Nanobody mutations against a polyketide cyclase

The target is a polyketide cyclase from Streptomycetaceae: MPTLSVIAAIDVPAARIWEAVGDFEDPSAWHPWPVDEHTGDERRLRTPDGTTVRERLVEHDAAGHSYRYRALDGLPLSGRLALESIAGGTMCLVVWSVRFESAPAEQLPLLRELEHAVLRPGLRSLREAFG

The starting binder is a nanobody, numbered sequentially along its chain: EVQLVESGGGLVQAGGSLRLSCAASGSIFRILLMGWYRQAPGKQRVVVASISSDGSTDYSNSVKGRFTISRDNAKNTVYLQMNSLKPEDTAVYYCWLYESVFKRYWGQGTQVTVSS

All structures and binding effects here are model predictions, and experiments might show something different.

In silico, F29R should lower affinity for the target. The binder's F29, in CDR1, rests against target P48 and D49, and with arginine there the model finds no convincing placement for the nanobody. In this setting the ring may help seat the loop. The starting design remains the template, the best design so far, from which the next mutant is made.

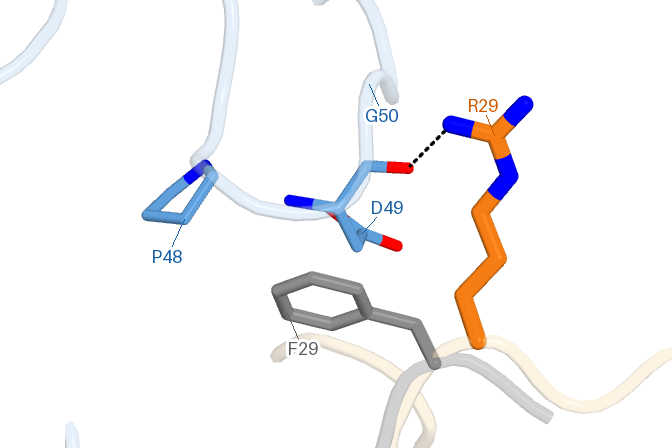
F29R near target P48, D49 and G50, with the old side chain gray, the new one orange and target residues blue. In every panel, a dashed line is a polar contact in that particular model; some don't hold up in repeat predictions, and the text doesn't count them.

The predicted affinity of the S50G, Y98E and F102G mutant comes out far behind the template's. In CDR2, S50 only grazes target P109. In CDR3, Y98 lies against target L75, E106 and L110 and hydrogen-bonds to E106, while F102 meets target W33, V53 and L77. The mutant has no reliable pose. Removing two aromatic rings and putting an acid near target E106 are plausible causes, though their effects cannot be separated.

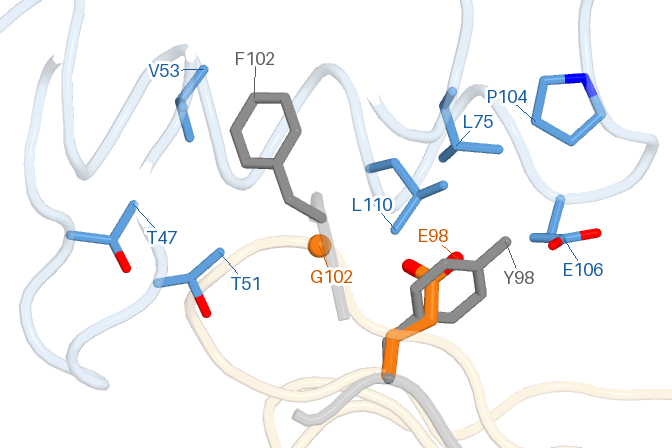
Y98E and F102G laid onto the template's pose, near target V53, L75, E106 and L110.

For R30S, L32F and N in place of E99 (E99N) together, the computed call on binding is strongly favorable. In CDR1, R30 gives up a salt bridge to target E113, and the serine sits against target D49. F32 keeps the leucine's contact with target E113 and also reaches A117. In CDR3, E99 holds a negative charge close to target D49, whereas neutral N99 just brushes it.

The pose also shifts. The binder's S53 gains hydrogen bonds to target E113, V101 moves from target E113 and L114 to target V53, and F29 leaves target P48. Relief of charge repulsion and broader packing on the target's helix could both contribute, but no single mutation can take the credit. This mutant becomes the template.

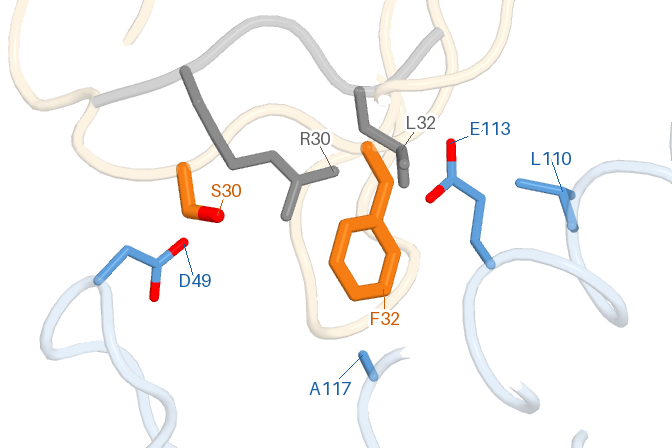
L32F and R30S with target D49, L110, E113 and A117.

The F29L, Y98F and F102Y mutant is predicted to lose a great deal of affinity. In the template, F29 touches target D49, and F102 now sits among target L75, L77, F100, L110 and L114, with a backbone-to-backbone hydrogen bond to L75. The mutant cannot be placed with confidence. It removes the Y98 hydroxyl that bonds to target E106 and adds a hydroxyl to the greasy site around binder position 102. Either could be costly, as could the smaller residue at 29.

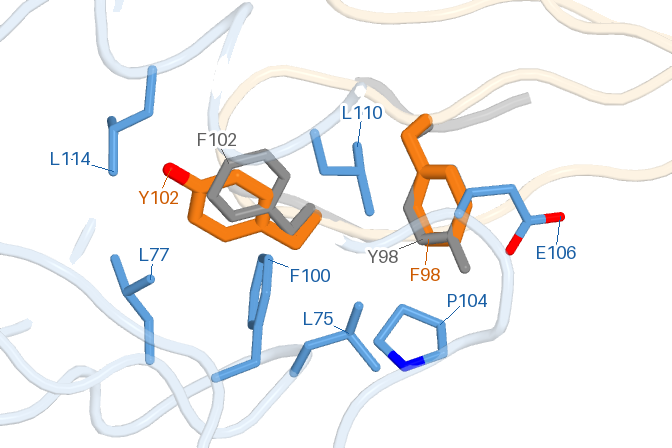
F102Y and Y98F with target L75, L77, F100, E106, L110 and L114.

The thing to know about S52A with S100T is that the pair strengthens the modelled interaction. In CDR2, S52 only skims target P109 and E113, while A52 settles against E113. In CDR3, S100 hydrogen-bonds to target T47 and D49, while T100 packs against T47. The binder's L33 also gains a backbone hydrogen bond to target E113. Both new side chains are small and somewhat less polar, which may give a snugger fit. The two are carried forward together.

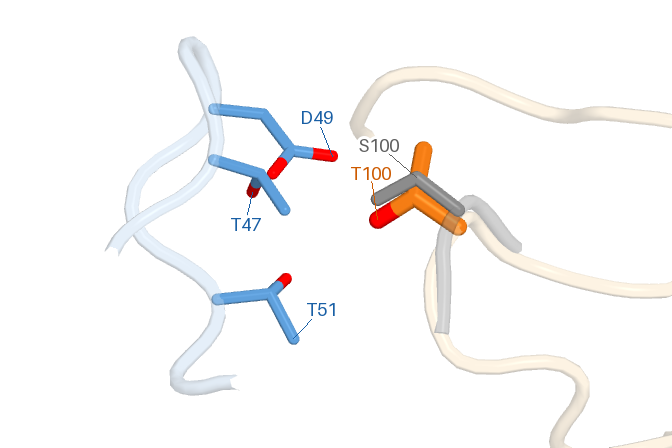
S100T with target T47, D49 and T51.

Given V101A, the model expects improved binding. The CDR3 valine presses on target T51 and V53, whereas alanine makes only glancing contact with target T51, T52, V53, D73 and G74. A gain with less packing suggests that the loop sits more comfortably against this strand with a small side chain. A101 joins the template.

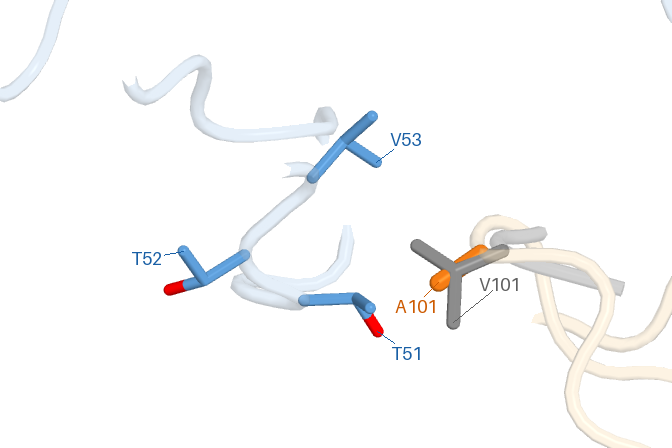
V101A with target T51, T52 and V53.

In silico, A101Y should lower affinity sharply. Tyrosine restores packing against target T51 and V53, but backbone hydrogen bonds vanish elsewhere: from binder S30 to target D49, from L33 to target E113, and from F102 to target L75. The large ring probably props the nanobody away from the surface, consistent with alanine doing better than valine. The template keeps A101.

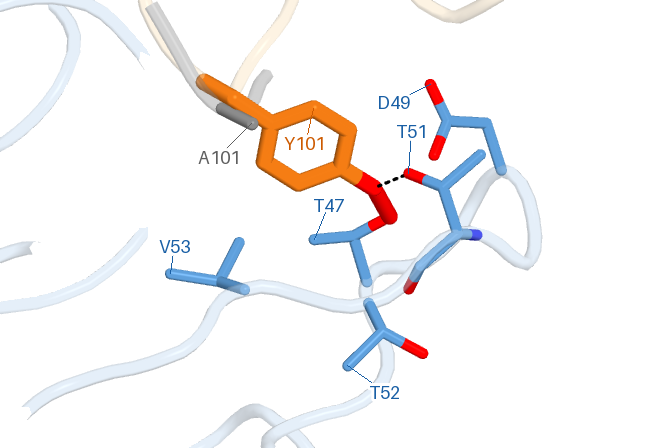
A101Y with target T47, D49, T51, T52 and V53.

Set against the template, the computed affinity of the L33F and F102A mutant comes out far behind. L33, in CDR1, fits against target E106, P109 and L110, and F102 fills the hydrophobic patch of target L75, F100, L110 and L114. No dependable pose emerges for the mutant. It may crowd the first site, leave the second empty, or both.

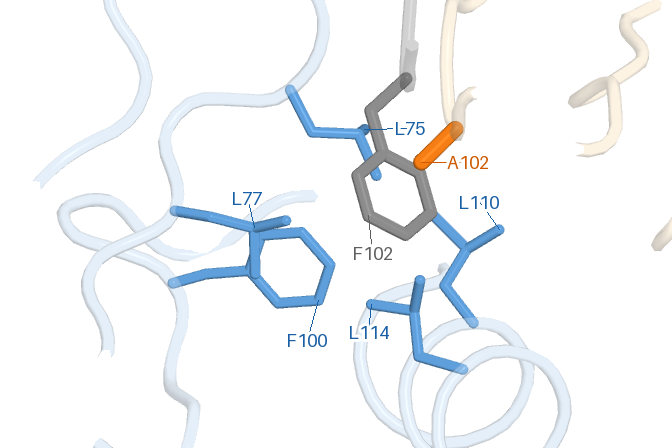
F102A with target L75, L77, F100, L110 and L114.

Evaluated together, F29Y, A52Y and T100V draw a strongly unfavorable prediction. Y29 has a looser hold on target D49 than F29 does. Y52 spreads over target P109, R112 and E113, where alanine only brushes E113. V100 touches target T47 and T51 but lacks the hydroxyl that threonine now uses to bond to T47.

Elsewhere, binder D54 and S56 gain polar contacts with target R112, and F32 reaches target W33. However, binder S30 and V47 lose their packing on target D49 and A105 respectively, and L33 loses its backbone bond to target E113. The added contacts seem to come at the expense of the original fit, and the template stands.

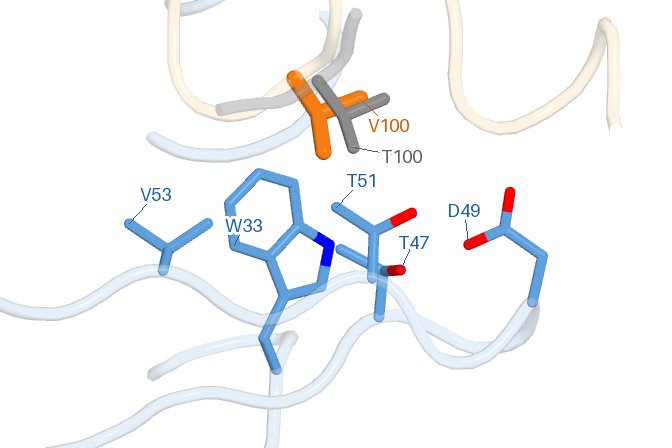
T100V with target W33, T47, D49, T51 and V53.

The Y98R mutant is expected to lose much of the template's affinity. Arginine might seem a natural partner for target E106, yet the model cannot settle on a pose. Tyrosine both bonds to that acid and lays a ring against target L75 and L110, a combination that a flexible, charged side chain apparently cannot supply.

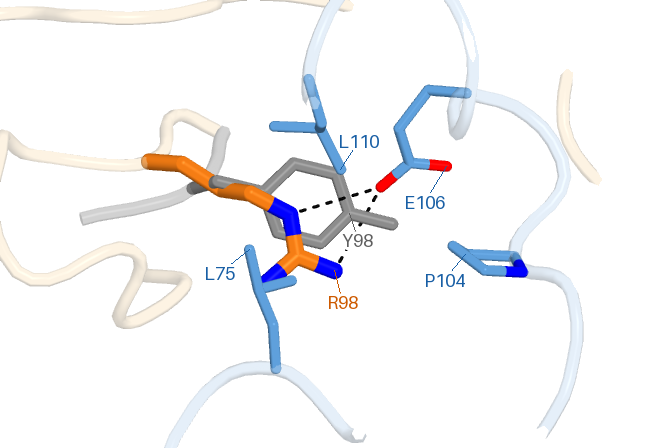
Y98R with target L75, P104, E106 and L110.

The thing to know about L33V is that it greatly weakens the predicted interaction. Valine touches target P109, L110 and E113, but the leucine's contact with target E106 and its backbone bond to E113 are gone. A new salt bridge from binder D58 to target R112 does not make up the difference. The shorter, beta-branched side chain probably lacks the reach and shape for this site.

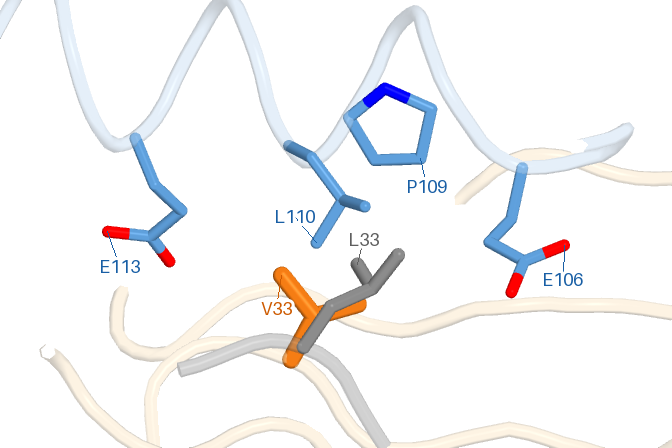
L33V with target E106, P109, L110 and E113.

Given Y98N and A101W, the model expects greatly diminished binding. There is no trustworthy pose from which to read new contacts. Asparagine is probably too short to replace tyrosine against target L75, E106 and L110, and tryptophan adds bulk where alanine skims the target strand from T51 to V53. Both readings agree with the earlier single mutations at these positions.

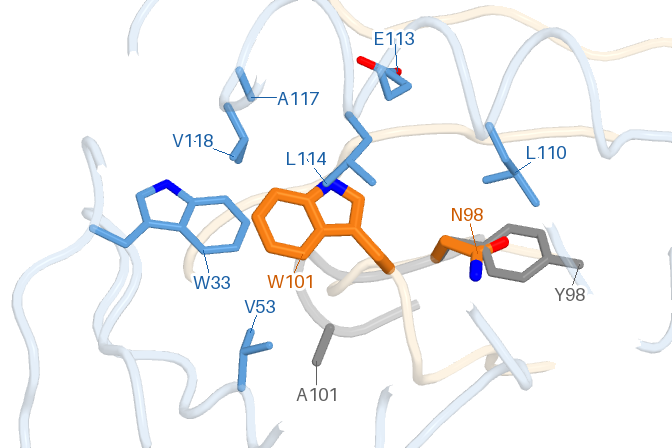
A101W and Y98N laid onto the template's pose, near target W33, V53, L110, E113 and L114.

In silico, L33F alone should lower affinity steeply. Leucine's fit against target E106, P109 and L110 gives way to an uncertain pose. With valine also faring badly, the site appears selective for leucine's size and shape. L33F could therefore account for the earlier loss in combination with F102A, leaving the cost of that alanine unknown.

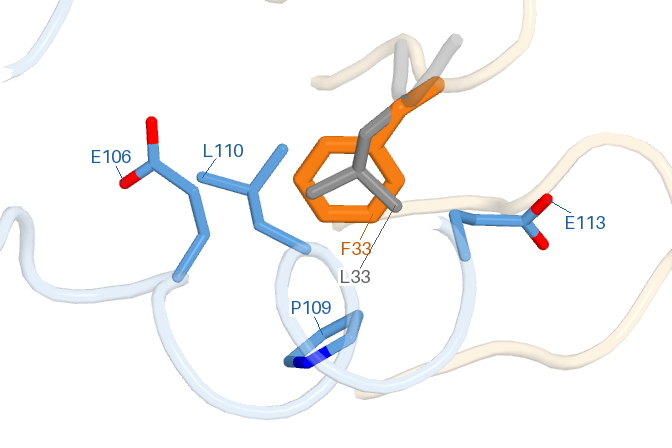
L33F with target E106, P109, L110 and E113.

The modelled affinity of the D58N and F102H mutant falls far behind the template's. In CDR2, N58 rests on target P109, which the aspartate hardly reaches. H102 keeps the backbone bond to target L75 and the packing on target L75, F100 and L114, but loses L110. The binder's L33 also loses its bond to target E113. A smaller, more polar ring may suit this hydrophobic patch poorly, although D58N could share the blame.

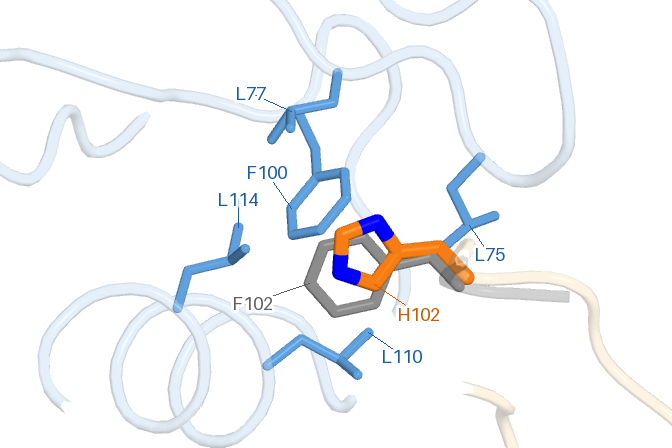
F102H with target L75, L77, F100, L110 and L114.

For R104S, the predicted effect on binding is strongly unfavorable. R104, in CDR3, forms a salt bridge with target E106, while serine makes no lasting contact with the target. The backbone bond from binder L33 to target E113 disappears too, suggesting that the charge pair helps hold the wider interface in place. The template keeps R104.

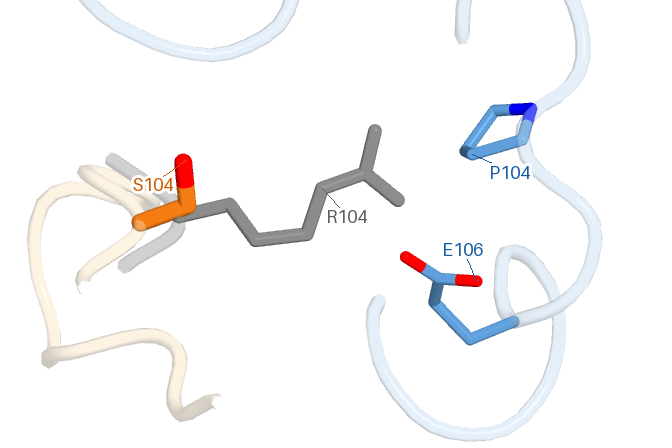
R104S with target P104 and E106.

Made on the current template, the F29R mutant is predicted to gain affinity. Arginine keeps the phenylalanine's packing on target D49 and adds a backbone hydrogen bond to it, though no salt bridge appears between them. Binder S30 and T100 gain contact with target P48, T100 gives up its packing on target T47, and D58 forms a salt bridge with target R112. The same mutation is unfavorable in the starting design, so the intervening changes, perhaps through the shifted pose, seem to have altered what this position accepts. R29 is kept.

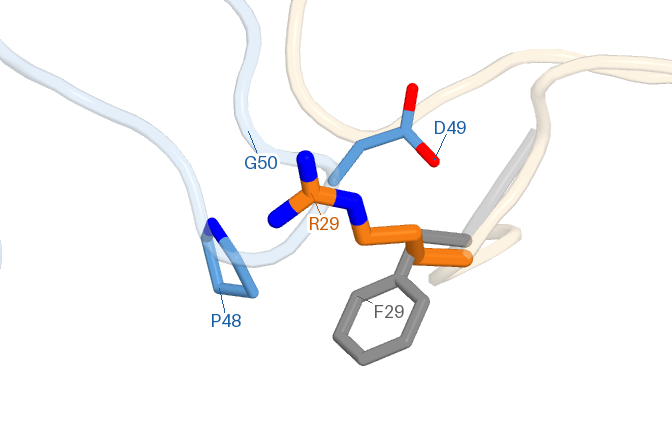
F29R with target P48, D49 and G50.

The best design overall carries F29R, R30S, L32F, S52A, E99N, S100T and V101A. Its interface is confidently modelled, and it is predicted to bind far better than the start.

Its sequence is: EVQLVESGGGLVQAGGSLRLSCAASGSIRSIFLMGWYRQAPGKQRVVVASIASDGSTDYSNSVKGRFTISRDNAKNTVYLQMNSLKPEDTAVYYCWLYNTAFKRYWGQGTQVTVSS

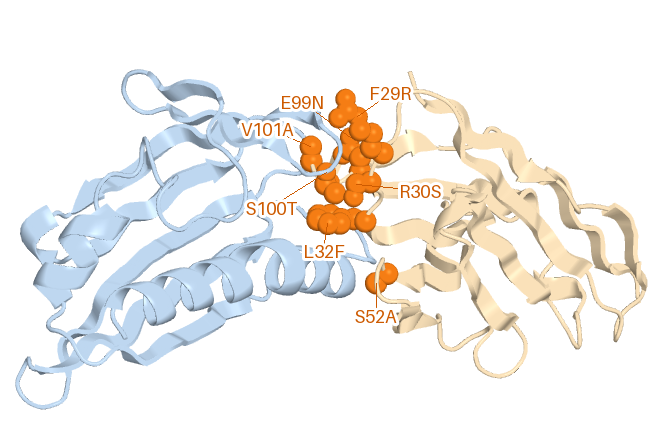
The final complex, with the target pale blue, the binder pale orange and side chains that differ from the start as orange spheres.

The predictions favor a binder that surrounds target E106 and covers the hydrophobic patch beside it. Single mutations support leucine at binder position 33 for its fit, tyrosine at 98 for its ring and hydrogen bond, and arginine at 104 for its salt bridge. Framework Y37 and W96 also contact target E106 but are untested. Phenylalanine at 102 appears to suit target L75, F100, L110 and L114, although it is never replaced on its own.

Along target T47 to V53, the predictions favor alanine at binder position 101 and small, neutral, polar residues at 30, 99 and 100, with arginine at 29 helping in that context. Near target E113 they favor F32 and a small residue at 52, beside the hydrogen-bonding S53. The evidence for positions 30, 32, 52, 99 and 100 comes only from combined mutations. The changes to avoid are bulk at 101, a larger or smaller residue at 33, loss of Y98 or R104, and probably a small or polar residue at 102 or an acid facing target D49.